The target is a Shewanella protein with a lysozyme inhibitor LprI-like N-terminal domain, and the sequence used may be only part of it. The site is mostly helical and mixes aromatic and aliphatic side chains with charged ones.

Target sequence: MRKFKMLVLLLFSFTAMAEDDSKQLKKEWNETCRNATSYKHGNYCLLKLEEKAVVLLDKKYQTLLEYLKKPDKDRLVDAQNKWIKYVTADCLFYSPTSKEGDYSYTYNVGCRLTHKLQRLEKLEDYNFGKGCNGCSW

Starting 75-residue minibinder: DERFPLLDLVYYASKFYYRIQQRSPGDPAAQSRARAFVRALLRLEEAAEESGGSTDPEGVTVSPEAVRAALADVL

Backbone model:
């Protein structure tokens, strides 16, 4: 009984840790960056999380590309390239140059991080070969 | 002799990255290099943390030699 319960708890914990990187990073953002002691500390915290998000997003993106064939591979490449350009434009609007100051750089980083986490979540939702109803892959 | 607060370096790198986005929004290579610059500076903190130091970035300082070494492959 006790040994079986401990095994079940270990299996549950392992499964939870492997579930969603986007969810884990959103939790880390909420737990760490909201407690920043200065605008420079806040900027640093967001840049750290953005780097983690870039690594995970690139990994997930490349995994999907390896699975896909033309023309779906080409469509994902095109979508990703357009998404990158959209994020740059959107975050420049969100952090306008006319108000350049200590917070403008932090707002720009936060905008980029938000978009990267949303994109990572989107890519995680694709169920290639896992019984997705209505998917073409 | 002179040491740089890590948070100041990362903040200036963030400003540099923002200005690259403003002036070269259609140049992904320039933006990628700016991102690599930020990443190199962030790794200085990770190296200090792994050697048993504090995880508090507010107190971290780095030497000009350490910065130069970290940026050698980026610039």
């Amino acid at each position: 009984m006790r040994k079986f319960k401990m095994l079940v708890l270990l299996l549950f914990s392992f499964t939870a840790m492997a579930e969603d990187d986007s969810k884990q990073l959103k939790k880390e953002w909420n737990e760490t960056c909201r407690n920043a002691t200065s605008y420079k500390h806040g900027n640093y915290c967001l840049l750290k999380l953005e780097e983690k998000a870039v690594v995970l997003l690139d990994k997930k993106y490349q995994t999907l590309l390896e699975y896909l064939k033309k023309p779906d591979k080409d469509r994902l490449v095109d979508a990703q390239n357009k998404w990158i350009k959209y994020v740059t434009a959107d975050c420049l609007f969100y952090s306008p140059t006319s108000k350049e100051g200590d917070y403008s750089y932090t707002y720009n980083v936060g905008c980029r991080l938000t978009h990267k986490l949303q994109r990572l979540e989107k890519l995680e939702d694709y169920n290639f070969g896992k019984g997705c109803n209505g998917c073409s892959w | 002799d002179e040491r740089f607060p890590l948070l100041d370096l990362v903040y200036y790198a963030s400003k540099f990255y923002y200005r690259i986005q403003q002036r070269s929004p259609g140049d992904p290579a320039a933006q990628s290099r700016a991102r690599a610059f930020v990443r190199a500076l962030l790794r200085l903190e990770e190296a200090a943390e792994e050697s048993g130091g504090s995880t508090d970035p507010e107190g971290v300082t780095v030497s000009p030699e350490a910065v130069r070494a970290a940026l050698a492959d980026v610039l």

The binder meets the site with its first two helices and a loop. All structures and effects on binding are computed with a model, not measured. Each candidate carries mutations to the baseline, the best binder up to that point.

## Candidate 1

The binder mutations are R19→H and E49→Q. R19, in helix 1, forms a salt bridge with target E100, while E49, in helix 2, has no stable contact. On this prediction, the pair would make binding no different, and the baseline stands. H19 only grazes target Y105, which suggests that the bridge is dispensable.

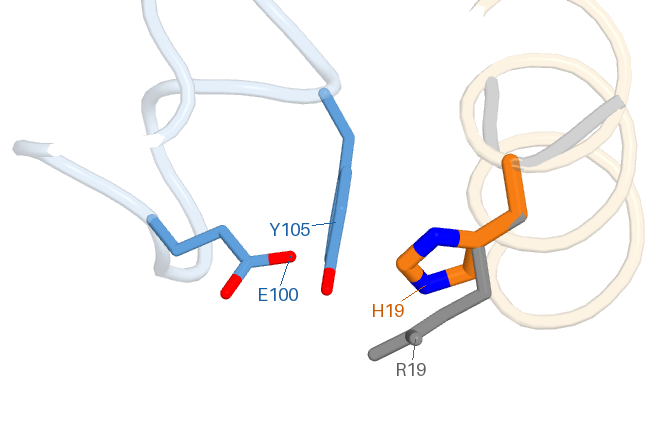
Binder R19→H near target E100 and Y105, with the old side chain gray, the new one orange and target residues blue. Each close-up shows one of several predicted models, with close polar atoms joined by dashes; a bond that most other predictions lack is treated as absent in the text.

## Candidate 2

Q21→F replaces a helix 1 residue hydrogen-bonded to target N108, and P57→M a loop residue resting on target H41 and Y44. With both, the modelled binder appears to bind just as tightly, and neither is kept. M57 has the same partners, while F21 lies against target T88, C91, L92, N108 and R112. This packing may offset the hydrogen bonds lost at binder positions 18, 21 and 31.

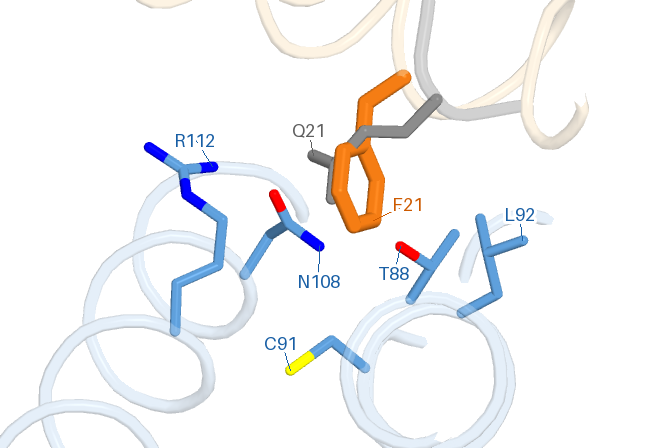
Binder Q21→F with target T88, C91, L92, N108 and R112.

## Candidate 3

D8→P changes the helix 1 salt-bridge partner of target K40, and P25→S a loop residue that skims target T88. Given these mutations, the model would expect diminished binding. P8 hardly reaches K40, and S25 has no stable contact. Proline removes the charge pair and may distort the helix, though its effect is not isolated.

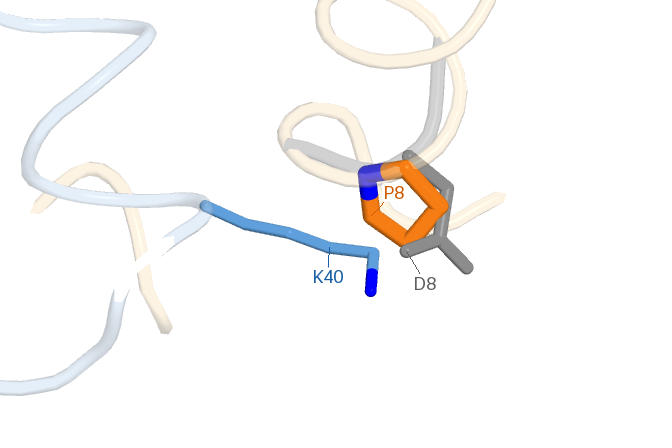
Binder D8→P beside target K40.

## Candidate 4

Y18→N is paired with P57→H. Y18, in helix 1, lies against target Y105 and N108 and hydrogen-bonds to the backbone of target S95, while P57 meets target H41 and Y44. The pair weakens predicted binding. N18 gains a hydrogen bond to target R112 but loses the one to S95, and H57 loses H41. Asparagine is probably too short to span the tyrosine's position.

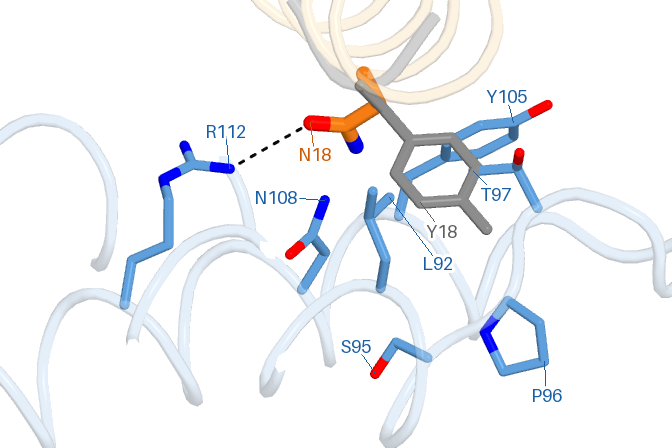
Binder Y18→N with target S95, Y105, N108 and R112.

## Candidate 5

Y17→N alters a helix 1 ring lying on target R112, and R39→I alters the helix 2 salt-bridge partner of target E51. On this prediction, the two would make binding weaker. N17 scarcely reaches R112, and I39 touches E51 without pairing with its charge. Either loss could be responsible.

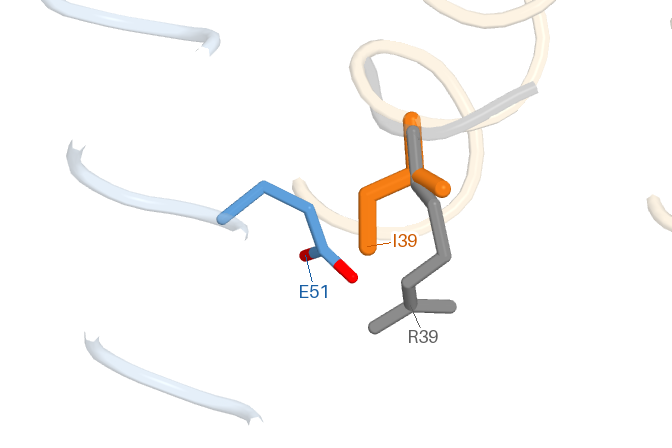
Binder R39→I beside target E51.

## Candidate 6

Q21→V and Q22→W change helix 1 neighbors that respectively hydrogen-bond to target N108 and rest on target T97. With these mutations, the modelled binder appears to bind less tightly. Both new side chains meet target L92, and binder R35 gains salt bridges to target E50 and E51. These gains may not repay the hydrogen bonds lost to target N108 and T88.

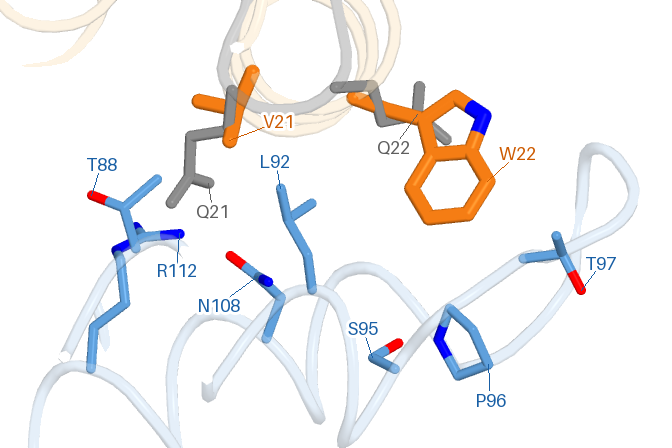
Binder Q21→V and Q22→W with target T88, L92, T97 and N108.

## Candidate 7

L7→F enlarges a helix 1 residue seated on target H41 and Y44, while R39→K changes the partner of target E51. Given both, the model would expect diminished binding. K39 preserves the salt bridge, and F7 adds contact with target K40. However, binder Y11 and P57 lose some packing, so the ring may be crowding its neighbors.

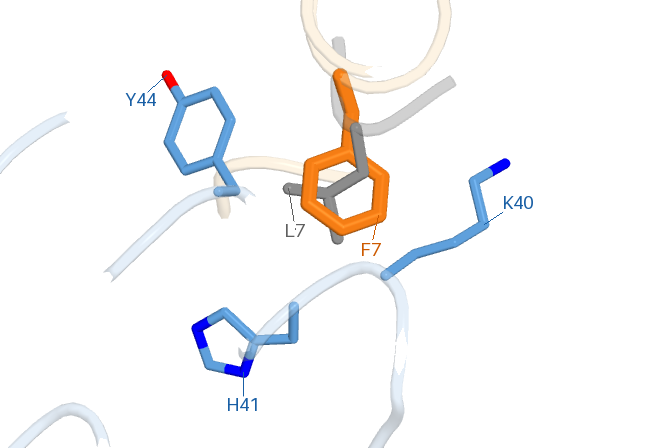
Binder L7→F with target K40, H41 and Y44.

## Candidate 8

L6→E and L7→E place two acids in helix 1, where L6 grazes target Y44 and L7 sits against target H41 and Y44. The pair greatly weakens predicted binding. The model cannot place this binder reliably, so its contacts are unknown. A plausible cause is the cost of burying charge where leucine covered aromatic rings.

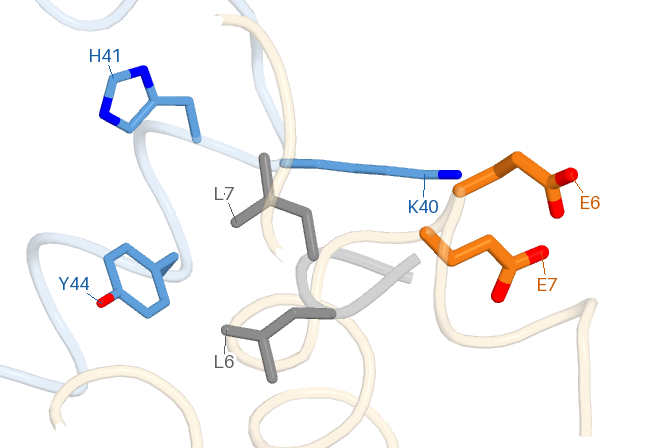
Binder L6→E and L7→E, laid onto the baseline's pose, with target K40, H41 and Y44.

## Candidate 9

Y11→D and Q22→E both lie in helix 1. Y11 contacts target Y39, K40, N43 and Y105 and hydrogen-bonds to target D102, while Q22 rests on target T97. On this prediction, the pair would make binding stronger, and it enters the baseline.

D11 lies against K40, and E22 only brushes target L92 and T97. Binder K15 gains a salt bridge to D102, and binder Y18 gains packing on L92 and a hydrogen bond to the T97 backbone. The benefit may come from these neighbors or from placing an acid near K40.

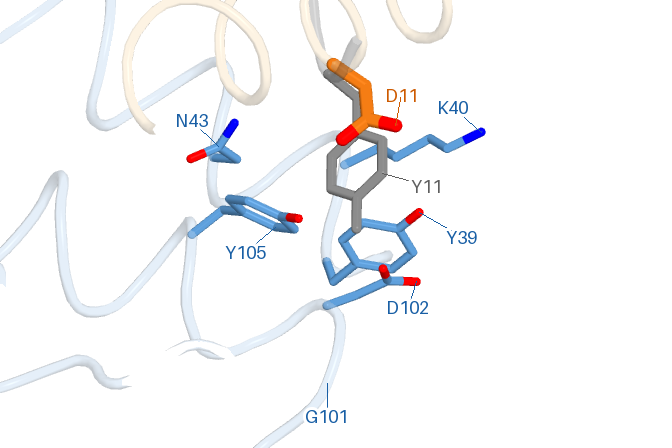
Binder Y11→D with target Y39, K40, N43, D102 and Y105.

## Candidate 10

P25→Y and G26→D alter the loop after helix 1, where P25 skims target T88 and L92 and G26 has no stable contact. With both, the modelled binder appears to bind just as tightly, and the baseline stands. Y25 settles on target T88 and A89, but binder Y18 loses its bond to target T97, possibly an even trade.

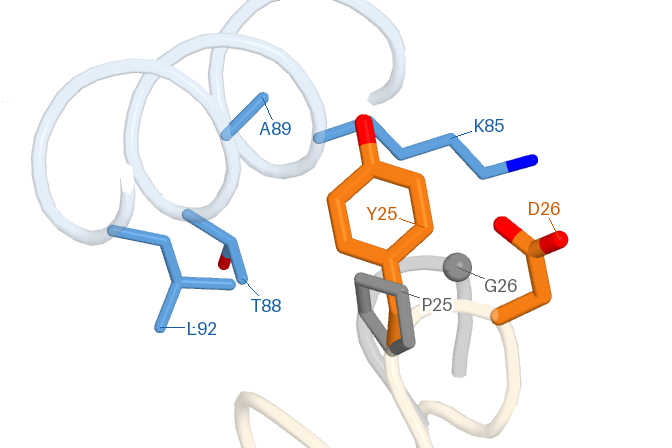
Binder P25→Y and G26→D with target K85, T88, A89 and L92.

## Candidate 11

Y17→Q replaces the ring on target R112, and Q21→L the amide bonded to target N108. Given these mutations, the model would expect improved binding, and both are carried forward. Q17 hydrogen-bonds to R112, while L21 fits against target T88 and R112. The two may be complementary, since arginine offers both a polar tip and a hydrocarbon stem.

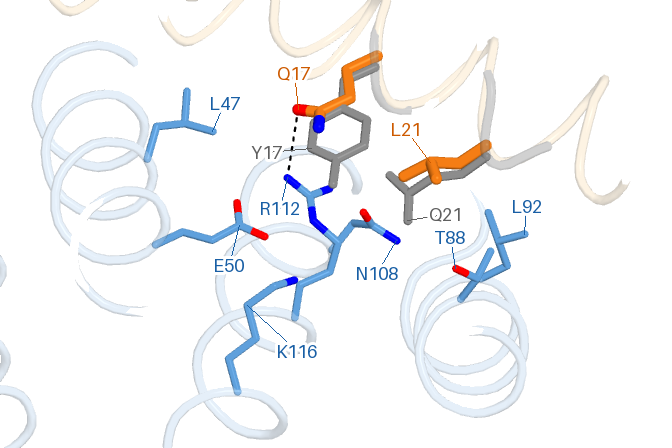
Binder Y17→Q and Q21→L with target T88, N108 and R112.

## Candidate 12

P57→N and E58→F change the loop in which P57 rests on target H41 and Y44 and E58 hydrogen-bonds to target S38. The pair weakens predicted binding. N57 makes no lasting contact, and F58 takes over H41 and Y44. The ring apparently cannot make up for both the proline's fit and the glutamate's hydrogen bond.

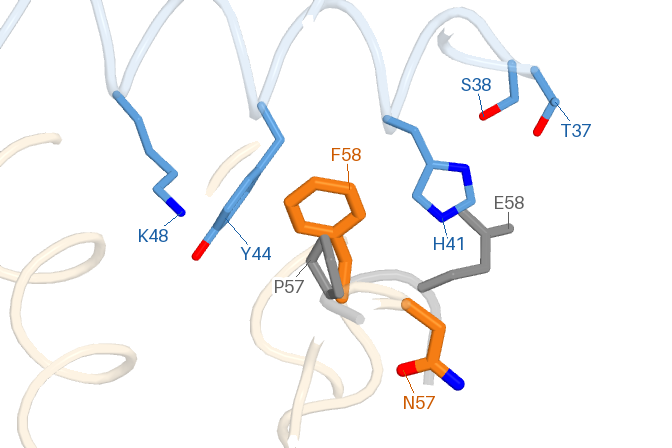
Binder P57→N and E58→F with target S38, H41 and Y44.

## Candidate 13

E45→I is combined with T55→Y. E45, in helix 2, lies against target Y44, hydrogen-bonds to it and forms a salt bridge with target K48, whereas loop residue T55 has no stable contact. On this prediction, the pair would make binding weaker. I45 retains only the packing, and Y55 grazes Y44. The loss of polar contacts is a likely contributor.

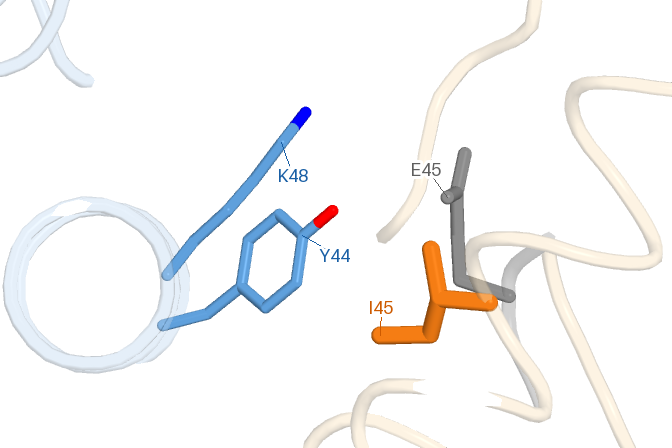
Binder E45→I with target Y44 and K48.

## Candidate 14

L6→A trims a side chain that brushes target Y44, and P28→E changes a helix 2 residue with no stable contact. With both, the modelled binder appears to bind more tightly and becomes the baseline. A6 has no lasting contact, E28 just reaches target K85, and binder E45 loses its bridge to target K48. The contacts do not explain the gain, although removing a helical proline might help.

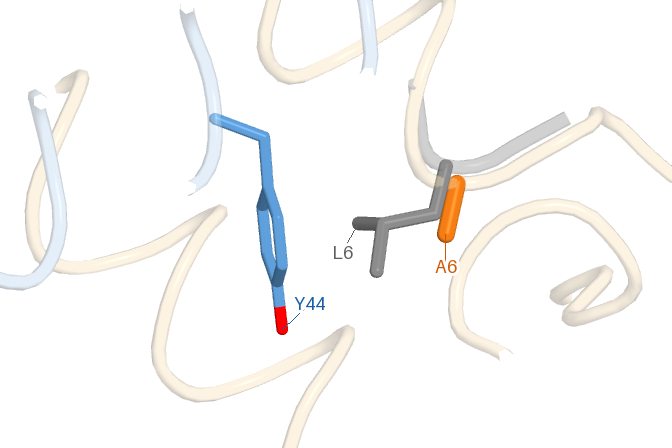
Binder L6→A beside target Y44.

## Candidate 15

Q17→N and E45→D each shorten a side chain by one carbon. Q17 hydrogen-bonds to target R112, and E45 to target Y44. Given both, the model would expect sharply diminished binding. D45 keeps its hold on Y44, but N17 hardly reaches R112. Binder L21 also leaves R112, and binder E58 loses its bonds to target T37 and S38. Shorter reach may loosen both ends of the interface, despite a new bridge from binder E28 to target K85.

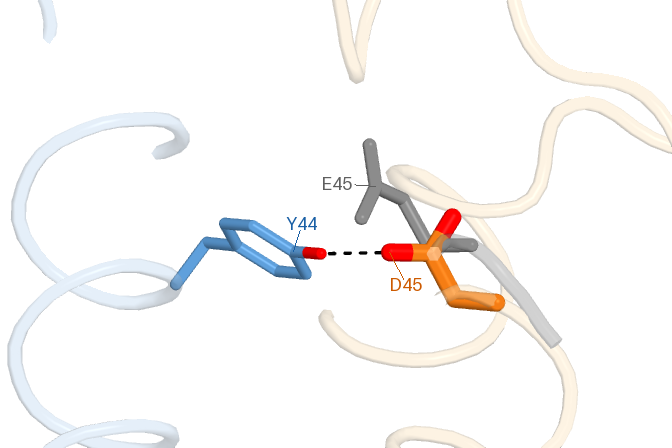
Binder E45→D beside target Y44.

## Candidate 16

Q17→E and E45→W change the same partners of target R112 and Y44. The pair weakens predicted binding. E17 forms a salt bridge with R112, while W45 lies on Y44 without a hydrogen bond. Binder L42 and P57 lose some packing, and binder R35 pairs with target E50 but approaches the like charge of R112. Tryptophan's bulk or that repulsion may outweigh the new bridges.

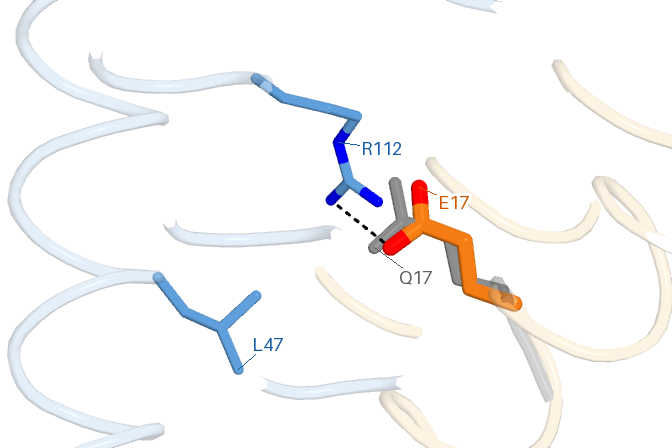
Binder Q17→E with target L47 and R112.

## Candidate 17

D11→M is paired with E45→M. In the current baseline, D11 touches target K40 and hydrogen-bonds to target Y105, and E45 bonds to target Y44. On this prediction, the pair would make binding no different, and it is not kept. M11 spreads across target Y39, K40, N43, D102 and Y105. M45 stays on Y44, and binder E49 now supplies the hydrogen bond. These contacts may compensate for those of the two acids.

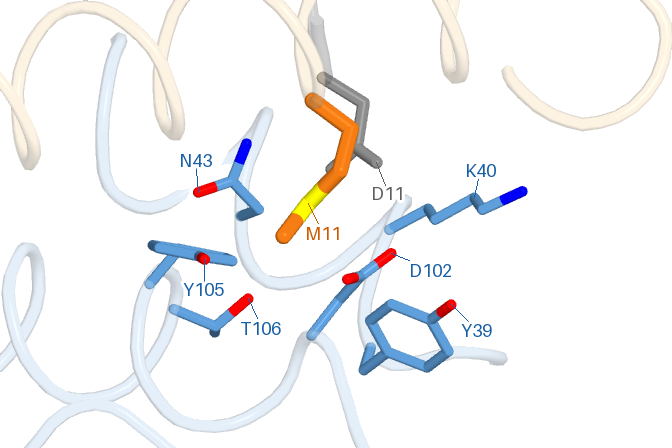
Binder D11→M with target Y39, K40, N43, D102 and Y105.

## Final design and target preferences

The best design is candidate 14, which carries L6→A, Y11→D, Y17→Q, Q21→L, Q22→E and P28→E. Its interface is modelled with confidence, and its predicted binding is far better than that of the starting design.

Final sequence: DERFPALDLVDYASKFQYRILERSPGDEAAQSRARAFVRALLRLEEAAEESGGSTDPEGVTVSPEAVRAALADVL

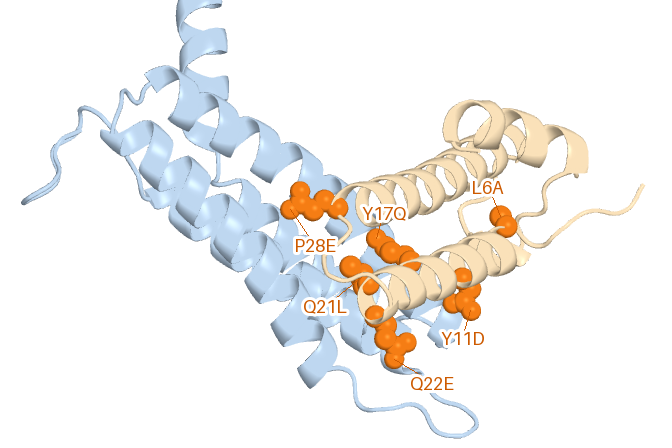
The final complex, with the target pale blue, the binder pale orange and side chains that differ from the start as orange spheres.

Because mutations come in pairs, preferences at single positions are inferences. Around target H41, Y44 and L47, the predictions favor nonpolar cover, supplied by binder L7 and P57 and the untested V38 and L42. Methionine appears tolerable at binder position 57. They also favor a hydrogen-bond partner for target Y44, such as binder E45. Toward the other end, they favor binder Y18 against target Y105 and N108, with binder Q17 and L21 giving target R112 polar and nonpolar partners.

The favored design also keeps salt bridges from binder D8 and R39 to target K40 and E51, and hydrogen bonds from binder S14 to target N43 and binder E58 to target T37 and S38. Binder position 11 accepts aspartate or, apparently, methionine. The predictions argue against acids at binder positions 6 and 7 together, large rings at 7 or 45, proline at 8, and asparagine at 17, 18 or 57. They give no reliable reward for extra packing or salt bridges that come at the expense of existing contacts.